# Fitting a nanobody to an oily, acidic face of MutS

The site on this DNA mismatch repair protein, MutS from Acidobacteriota, mixed hydrophobic side chains with carboxylates across helices, loops and a short strand. The chemical problem for a nanobody was to cover the nonpolar surface without stranding the neighboring acids, which need water or hydrogen-bond partners. All structures and binding effects below were computed, and experiments might show something different.

Target sequence: MTENNENAEVNEFEPIEIEITDTIDLHAFAPQDVKALVKIYLEEAYKKGFKMVRIIHGKGIGVQREIVKKILRETTFVKSFRTADELTGGGSGATIVYFDSDS

Starting nanobody: QVQLQESGGGLVQAGGSLRLTCALSERTSSIVAMGWFRQPPGKEREFVASLIWVTGSTHYTDSVKGRFTISRDNAENTLYLQMNSLKTEDTAVYYCAAGGFNYSQWDLGGAYWGQGTQVTVSS

Here is the predicted structure of the unmutated complex.
């Protein structure tokens, strides 16, 4: 029969690089881990050369959003940040972060 | 690139214990979380436990709470799963997985997996 090919090639036989992208979704993590994860994410994204990243924190009562904003104000390589608009995804549920260019 | 190597599986009687080990070839700040998944015979892979590396926060599927403990050794880049009070339904291939910022710790489809280690629990 025909099933001897290669369903397994995707994950089990080829190493996959763990890559950072220009977006982090904080819903994927427990609330108590968010502060540490955001700090590490910003450092790694900056080191990778991203000029802009998006942090998805949700719309709720804004606790995660305010934690994120406090971190952003304290992060020296962050140039500015703003609330995402509806067209760029997330609206008040996401924050767009701009890093210093040419740093 | 990261490579994961599991060990510690084997045959054990119900009620017994095993300790699984997952060694990382290197630790990078791009690895955010690690975890254990398992695939029972004839079933889909399922989440067992996860750990956020920097905080040490742990999460478990309900069927293993109180019996399994996930832990880490920061100095050795090693993840452990201590499995106590094993049941026949714990029989599965156990996979170590590592994920970056683009995964969910709740339903990690793993950015990178090990090759798996067989755990067989006999009654």

Numbering ran sequentially along each chain, without an antibody numbering scheme. Residues belong to the nanobody unless marked as MutS or target residues. Each variant was compared with the parent, the best design up to that point.

## Variant 1: Ser30Thr/Gln105Met

This pair was predicted to bind more tightly and became the parent. In CDR1, Thr30 only grazed MutS Ile18 and Glu44, as serine had. In CDR3, Met105 gave up glutamine's faint contact with target residues 28–30. Ile52 gained packing against MutS Leu37, but the mutated positions themselves offered no clear explanation.

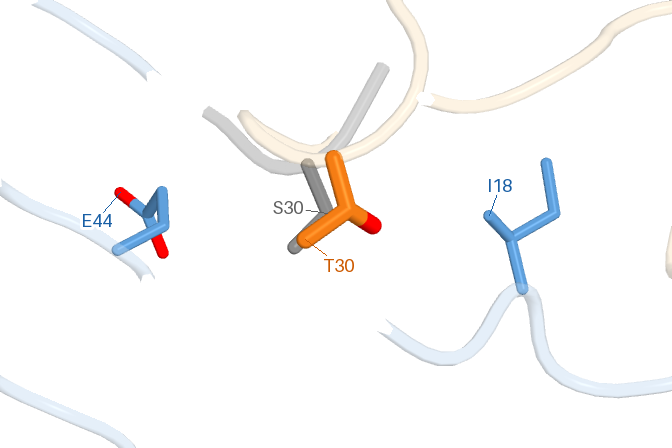
Ser30Thr beside MutS Ile18 and Glu44, with the old side chain gray, the new one orange and target residues blue. In every panel, a dashed line is a polar contact in that particular model; the description keeps to bonds found in a majority of the models.

## Variant 2: Ser29Gly/Ile31Leu

The calculation favored these CDR1 mutations, and both were carried forward. Gly29 lost serine's hydrogen bond to MutS Glu44, while Leu31 kept the packing on MutS Ile18. Arg27 now also lay against that isoleucine, and Thr28 formed backbone hydrogen bonds with MutS Ile16 and Ile18. Glycine's flexibility may have allowed this pairing, which apparently outweighed lost packing at Gln1, Val32 and Ile52.

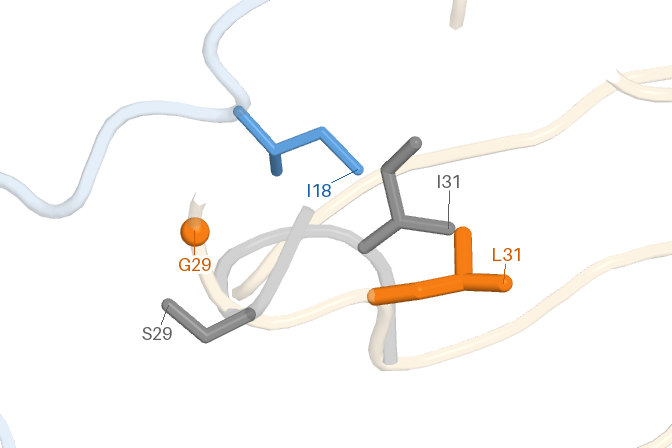
Ser29Gly/Ile31Leu near MutS Ile18, with the old binder laid onto the new pose.

## Variant 3: Thr30Ile/Gly100Arg

Predicted binding was far weaker, and the variant could not be placed reliably. In the parent, Thr30 had brushed MutS Ile18 and Glu44, and CDR3 Gly100 had brushed MutS Ile18 and Phe29. Removing a hydroxyl near an acid, or forcing a long, charged side chain toward nonpolar surface, could each have been costly.

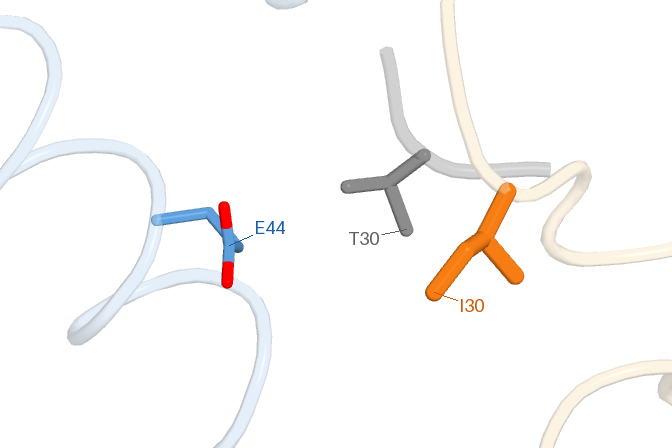
Thr30Ile near MutS Glu44, laid onto the parent's pose.

## Variant 4: Arg27Glu/Phe101Asn

This combination was strongly disfavored by the calculation, which found no convincing binding mode. Phe101 of CDR3 had sat among MutS Ile20, Ile24, Ile40, Tyr41 and Glu44, a mostly hydrophobic pocket that a small, polar asparagine would probably fill poorly. Glu27 also brought negative charge toward an acidic target loop, where arginine had rested on MutS Ile18.

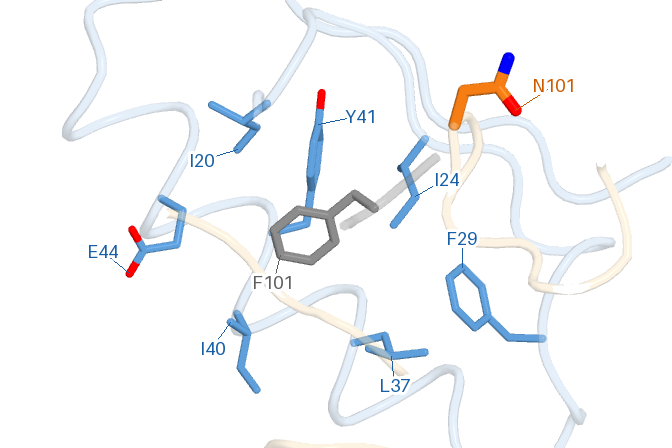
Phe101Asn laid onto the parent's pose, among MutS residues including Ile20, Ile24, Ile40 and Tyr41.

## Variant 5: Thr30Ser/Gly99Ala

The variant was predicted to bind more weakly. Ser30 packed on MutS Ile18, which CDR3 Ala99, like glycine, hardly reached. Val32 and Tyr112 gained packing, but Arg27 left MutS Ile18 and the Thr28 backbone hydrogen bonds disappeared. The added nonpolar contact apparently did not repay that loss.

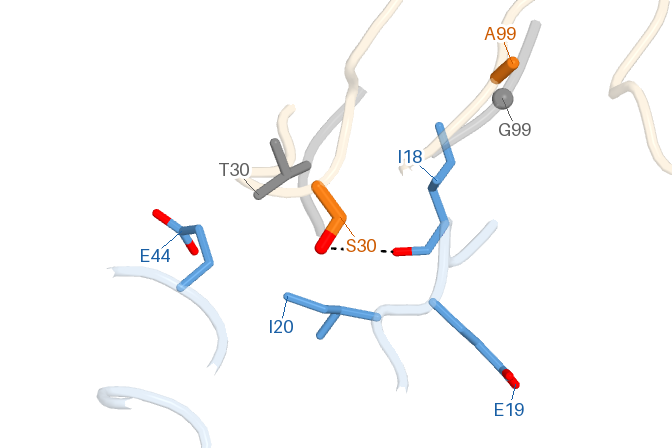
Thr30Ser/Gly99Ala beside MutS Ile18, Glu19, Ile20 and Glu44.

## Variant 6: Val32Leu/Ile52Leu

These conservative mutations were heavily disfavored, leaving no trustworthy model of the complex. Val32 of CDR1 had packed on MutS Phe29, and Ile52 of CDR2 on MutS Asp33. Leucine preserved hydrophobicity but moved the side-chain branch outward, so shape may have been the problem at either position.

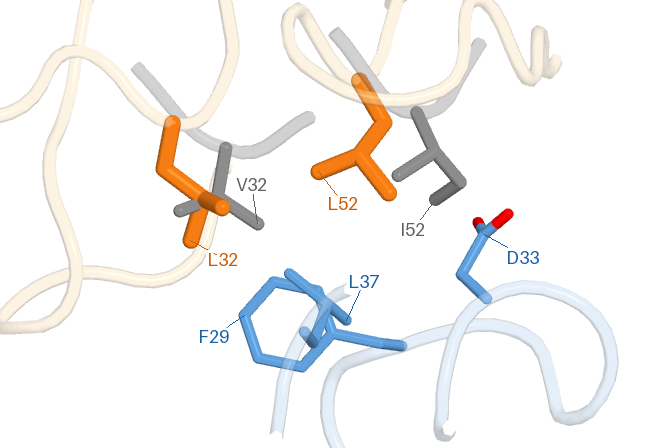
Val32Leu/Ile52Leu near MutS Phe29, Asp33 and Leu37.

## Variant 7: Ile52Phe/Val54Arg

Much weaker binding was predicted for this CDR2 pair. Phe52 extended isoleucine's contact with MutS Asp33 to target Ala36, Leu37 and Ile40, and Phe101 and Tyr103 also gained packing. However, Thr55 lost its hydrogen bond to MutS Asp33. Arg54 lay on MutS Ile40 as valine had, and a charge beside that nonpolar side chain may have canceled the gains.

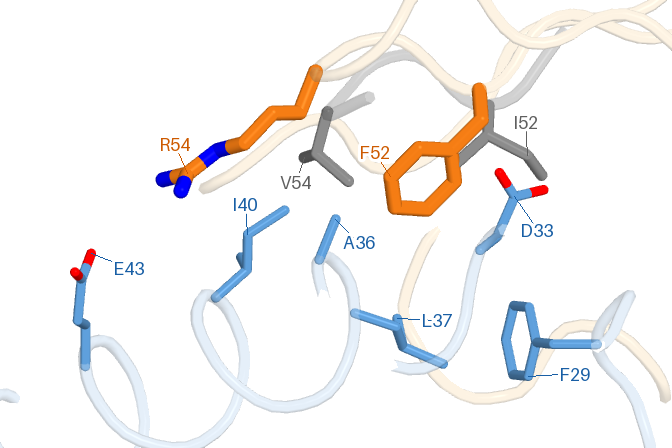
Ile52Phe/Val54Arg against MutS residues including Asp33, Ala36, Leu37 and Ile40.

## Variant 8: Gly29Leu/Val54Ala

The calculation strongly disfavored this variant and settled on no dependable pose. Gly29 had only skimmed MutS Ile18, but leucine may have crowded or restricted the loop beside the Thr28 backbone pairing. Alanine would also have offered MutS Ile40 less hydrophobic surface than Val54 had.

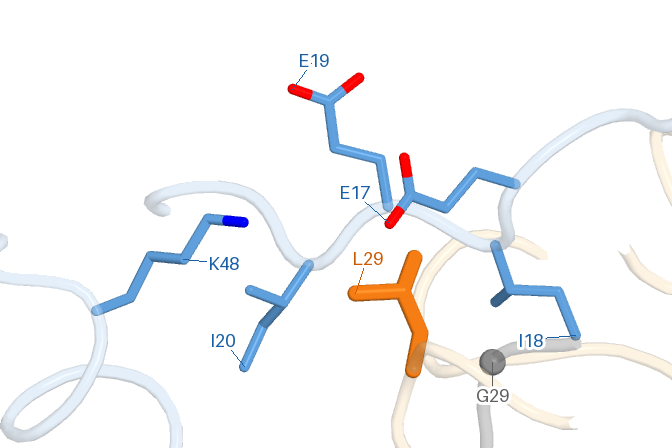
Gly29Leu near MutS Glu17, Ile18, Glu19 and Ile20.

## Variant 9: Thr30Ser/Met105Tyr

Binding was predicted to weaken. Tyr105, like methionine, made only glancing contact with MutS Ala28 and Ala30, while Ser30 again packed on MutS Ile18. The nanobody shifted, gaining contacts through Gln1, Val2 and Ile52 but losing those of Arg27 and Thr28. Variant 5 shared both Thr30Ser and that loss, suggesting that threonine helped hold CDR1 in position.

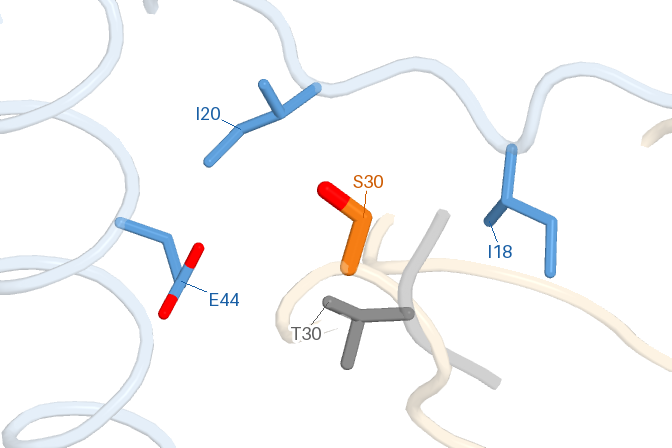
Thr30Ser beside MutS Ile18, Ile20 and Glu44.

## Variant 10: Arg27Tyr/Ser57Asn

Predicted binding was essentially unchanged, so the parent stayed. Tyr27 kept arginine's packing on MutS Ile18 and added MutS Ile16, and Tyr112 gained contact with MutS Ile18. In CDR2, Asn57 preserved serine's hydrogen bond to MutS Asp33. Each replacement seemed able to do its predecessor's job.

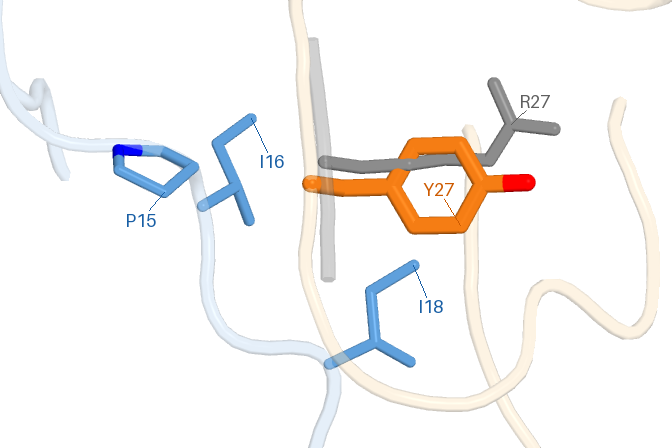
Arg27Tyr beside MutS Pro15, Ile16 and Ile18.

## Variant 11: Gly29Asn/Phe101Leu

This pair was predicted to bind far more weakly, with no reliable placement. Leucine kept position 101 hydrophobic but lacked the broad ring that had reached from MutS Ile20 and Ile24 to the helix bearing target Tyr41. Asn29 added bulk where glycine had skimmed MutS Ile18. Either could have been responsible.

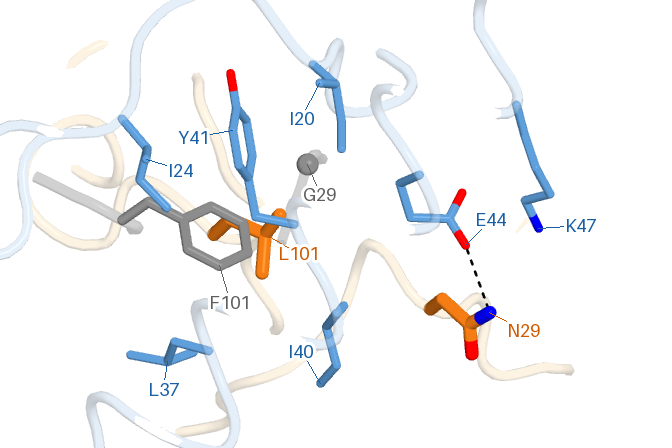
Gly29Asn/Phe101Leu with MutS residues including Ile20, Ile24, Tyr41 and Glu44.

## Variant 12: Phe101Tyr/Tyr103Gly

Changing these CDR3 aromatics was sharply disfavored, and the binding mode became uncertain. Tyr101 would have brought a hydroxyl into the largely nonpolar pocket. Tyr103 had only lightly touched MutS Ala28 and Phe29, but glycine there may have loosened the loop.

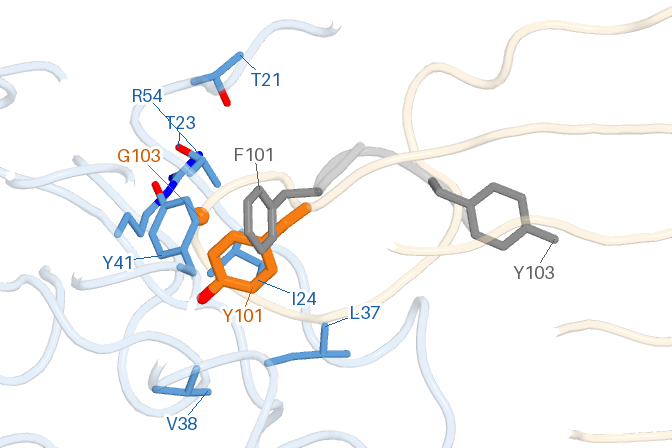
Phe101Tyr/Tyr103Gly laid onto the parent's pose, near MutS residues including Ile24, Leu37 and Tyr41.

## Variant 13: Ile52Phe/Leu108Gly

The variant was predicted to bind far more tightly and became the parent. Where isoleucine had packed only on MutS Asp33, Phe52 also covered target Phe29, Ala36 and Leu37. Ser57 gained a hydrogen bond to MutS Gln32, Phe101 reached MutS Leu37, and Met105 settled on MutS Ala30.

Thr55 lost its bond to MutS Asp33, as in variant 7, which pointed to Arg54 as the likelier liability there. The ring plausibly filled spare hydrophobic space. CDR3 position 108 made no lasting target contact before or after, but an indirect benefit from glycine could not be excluded.

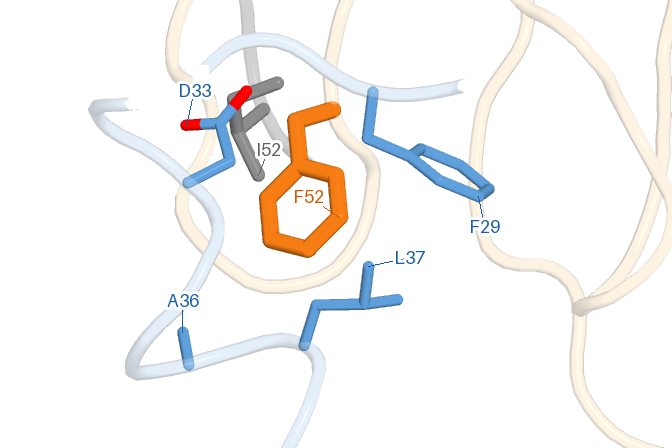
Ile52Phe against MutS Phe29, Asp33, Ala36 and Leu37.

## Variant 14: Phe101Leu/Met105Leu

The calculation strongly disfavored the leucines and gave no credible pose. Leu101 again removed the ring from the pocket. By now, Met105 had been packing on MutS Phe29 and Ala30, with a backbone hydrogen bond to MutS Ala28, so a branched replacement could have disturbed that patch too.

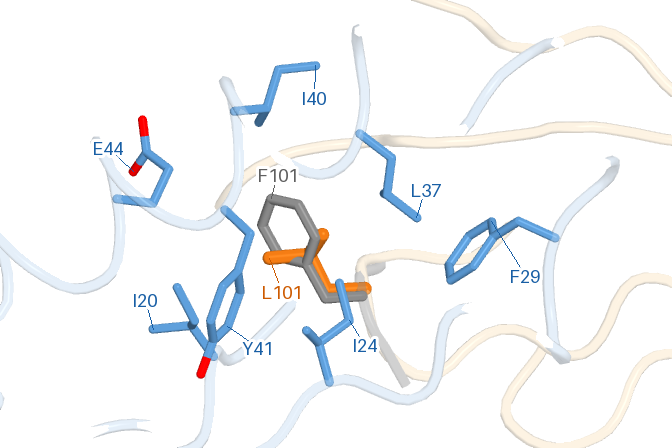
Phe101Leu among MutS residues including Ile20, Ile24, Leu37 and Tyr41.

## Variant 15: Thr28Ser/Gly29Tyr

A large drop in binding was predicted. Ser28 only brushed MutS Ile16 and Ile18, without threonine's backbone hydrogen bonds, and Tyr29 found no steady partner. Arg27 lost its packing, and Thr30 lost the hydrogen bond it made to MutS Glu44 in this parent. The mutations seemed to have peeled this stretch of CDR1 away.

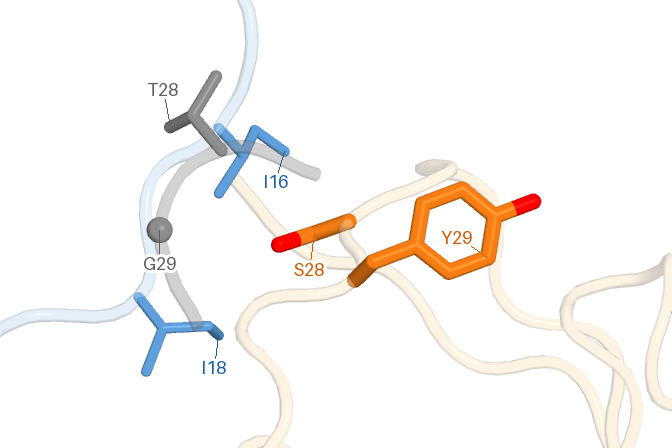
Thr28Ser/Gly29Tyr near MutS Ile16 and Ile18, with the old binder laid onto the new pose.

## Variant 16: Phe52Gly/Ser104Ile

This variant was also heavily disfavored. Gly52 retained none of the ring's contacts, whereas CDR3 Ile104 packed on MutS Ala28 just as serine had. The nanobody moved, losing the Thr30 bond to MutS Glu44, the Ser57 bond to MutS Gln32 and the Met105 packing on MutS Phe29. The vacated space at position 52 was the likelier cause.

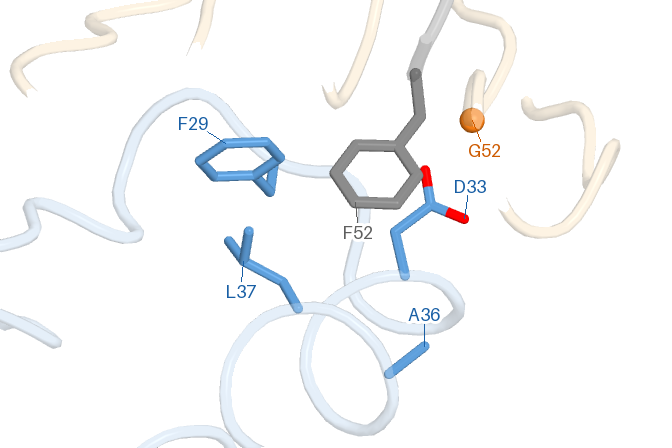
Phe52Gly beside MutS Phe29, Asp33, Ala36 and Leu37.

## Variant 17: Phe101Met/Ser104Phe

Predicted binding fell steeply. Met101 kept most of phenylalanine's pocket partners, missing only MutS Leu37, and Phe104 still packed on MutS Ala28. Such similar contacts did not explain the size of the loss, though a flexible chain may have fitted less snugly than a rigid ring.

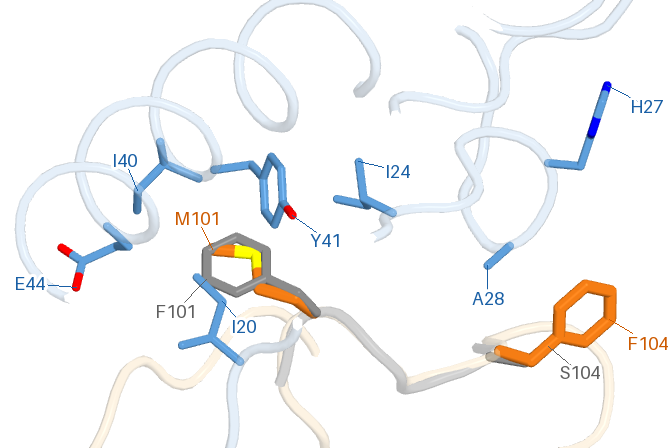
Phe101Met/Ser104Phe near MutS residues including Ile20, Ile24, Ala28 and Tyr41.

## Variant 18: Phe52Pro/Asn102Thr

The pair was predicted to bind much more weakly. Pro52 kept only the contact with MutS Asp33, and CDR3 Thr102 lost asparagine's hydrogen bond to MutS Thr21. The pose shifted, and Ser57 lost its bond to MutS Gln32. Both replacements may have lacked the necessary reach.

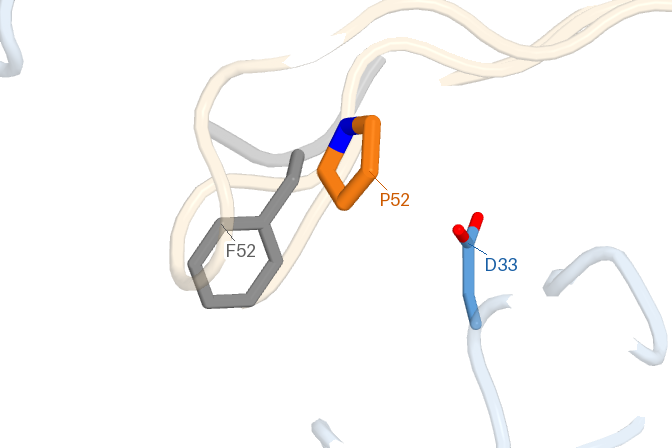
Phe52Pro near MutS Asp33, with the old binder laid onto the new pose.

## What the predictions favored against this target

Variant 13 was the best design overall, carrying Ser29Gly/Ser30Thr/Ile31Leu/Ile52Phe/Gln105Met/Leu108Gly. It was strongly favored over the starting nanobody, and its interface was modeled with confidence.

Final nanobody: QVQLQESGGGLVQAGGSLRLTCALSERTGTLVAMGWFRQPPGKEREFVASLFWVTGSTHYTDSVKGRFTISRDNAENTLYLQMNSLKTEDTAVYYCAAGGFNYSMWDGGGAYWGQGTQVTVSS

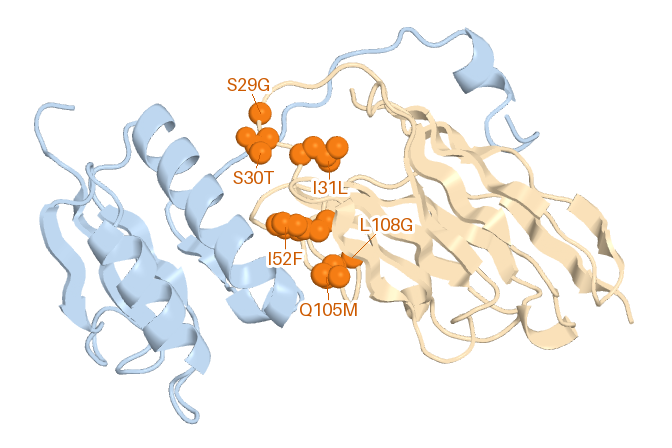
The whole final complex, with MutS pale blue, the nanobody pale orange and side chains that differ from the start as orange spheres.

The predictions favored an interface built on phenylalanines. Phe101 occupied the pocket around MutS Ile20, Ile24, Leu37, Ile40 and Tyr41, and every variant replacing it was strongly disfavored. Phe52 covered MutS Phe29, Ala36 and Leu37, flanked by the small hydrophobic Val32 and Val54.

Along MutS Ile16 and Ile18, the calculation favored backbone pairing through Glu26 and Thr28, alongside Gly29, Thr30 and a packing side chain, arginine or tyrosine, at position 27. Polar partners served the rim: Thr30 for MutS Glu44, Ser57 for MutS Gln32 and Asp33, His59 for MutS Gln32, and Asn102 for MutS Thr21. Residues 103–106 covered target residues 28–30.

The predictions argued against bulk at positions 29 and 100, charge or a smaller side chain at 54, and shrinking position 52. Because mutations always came in pairs, these preferences remained inferences, best supported where several variants agreed.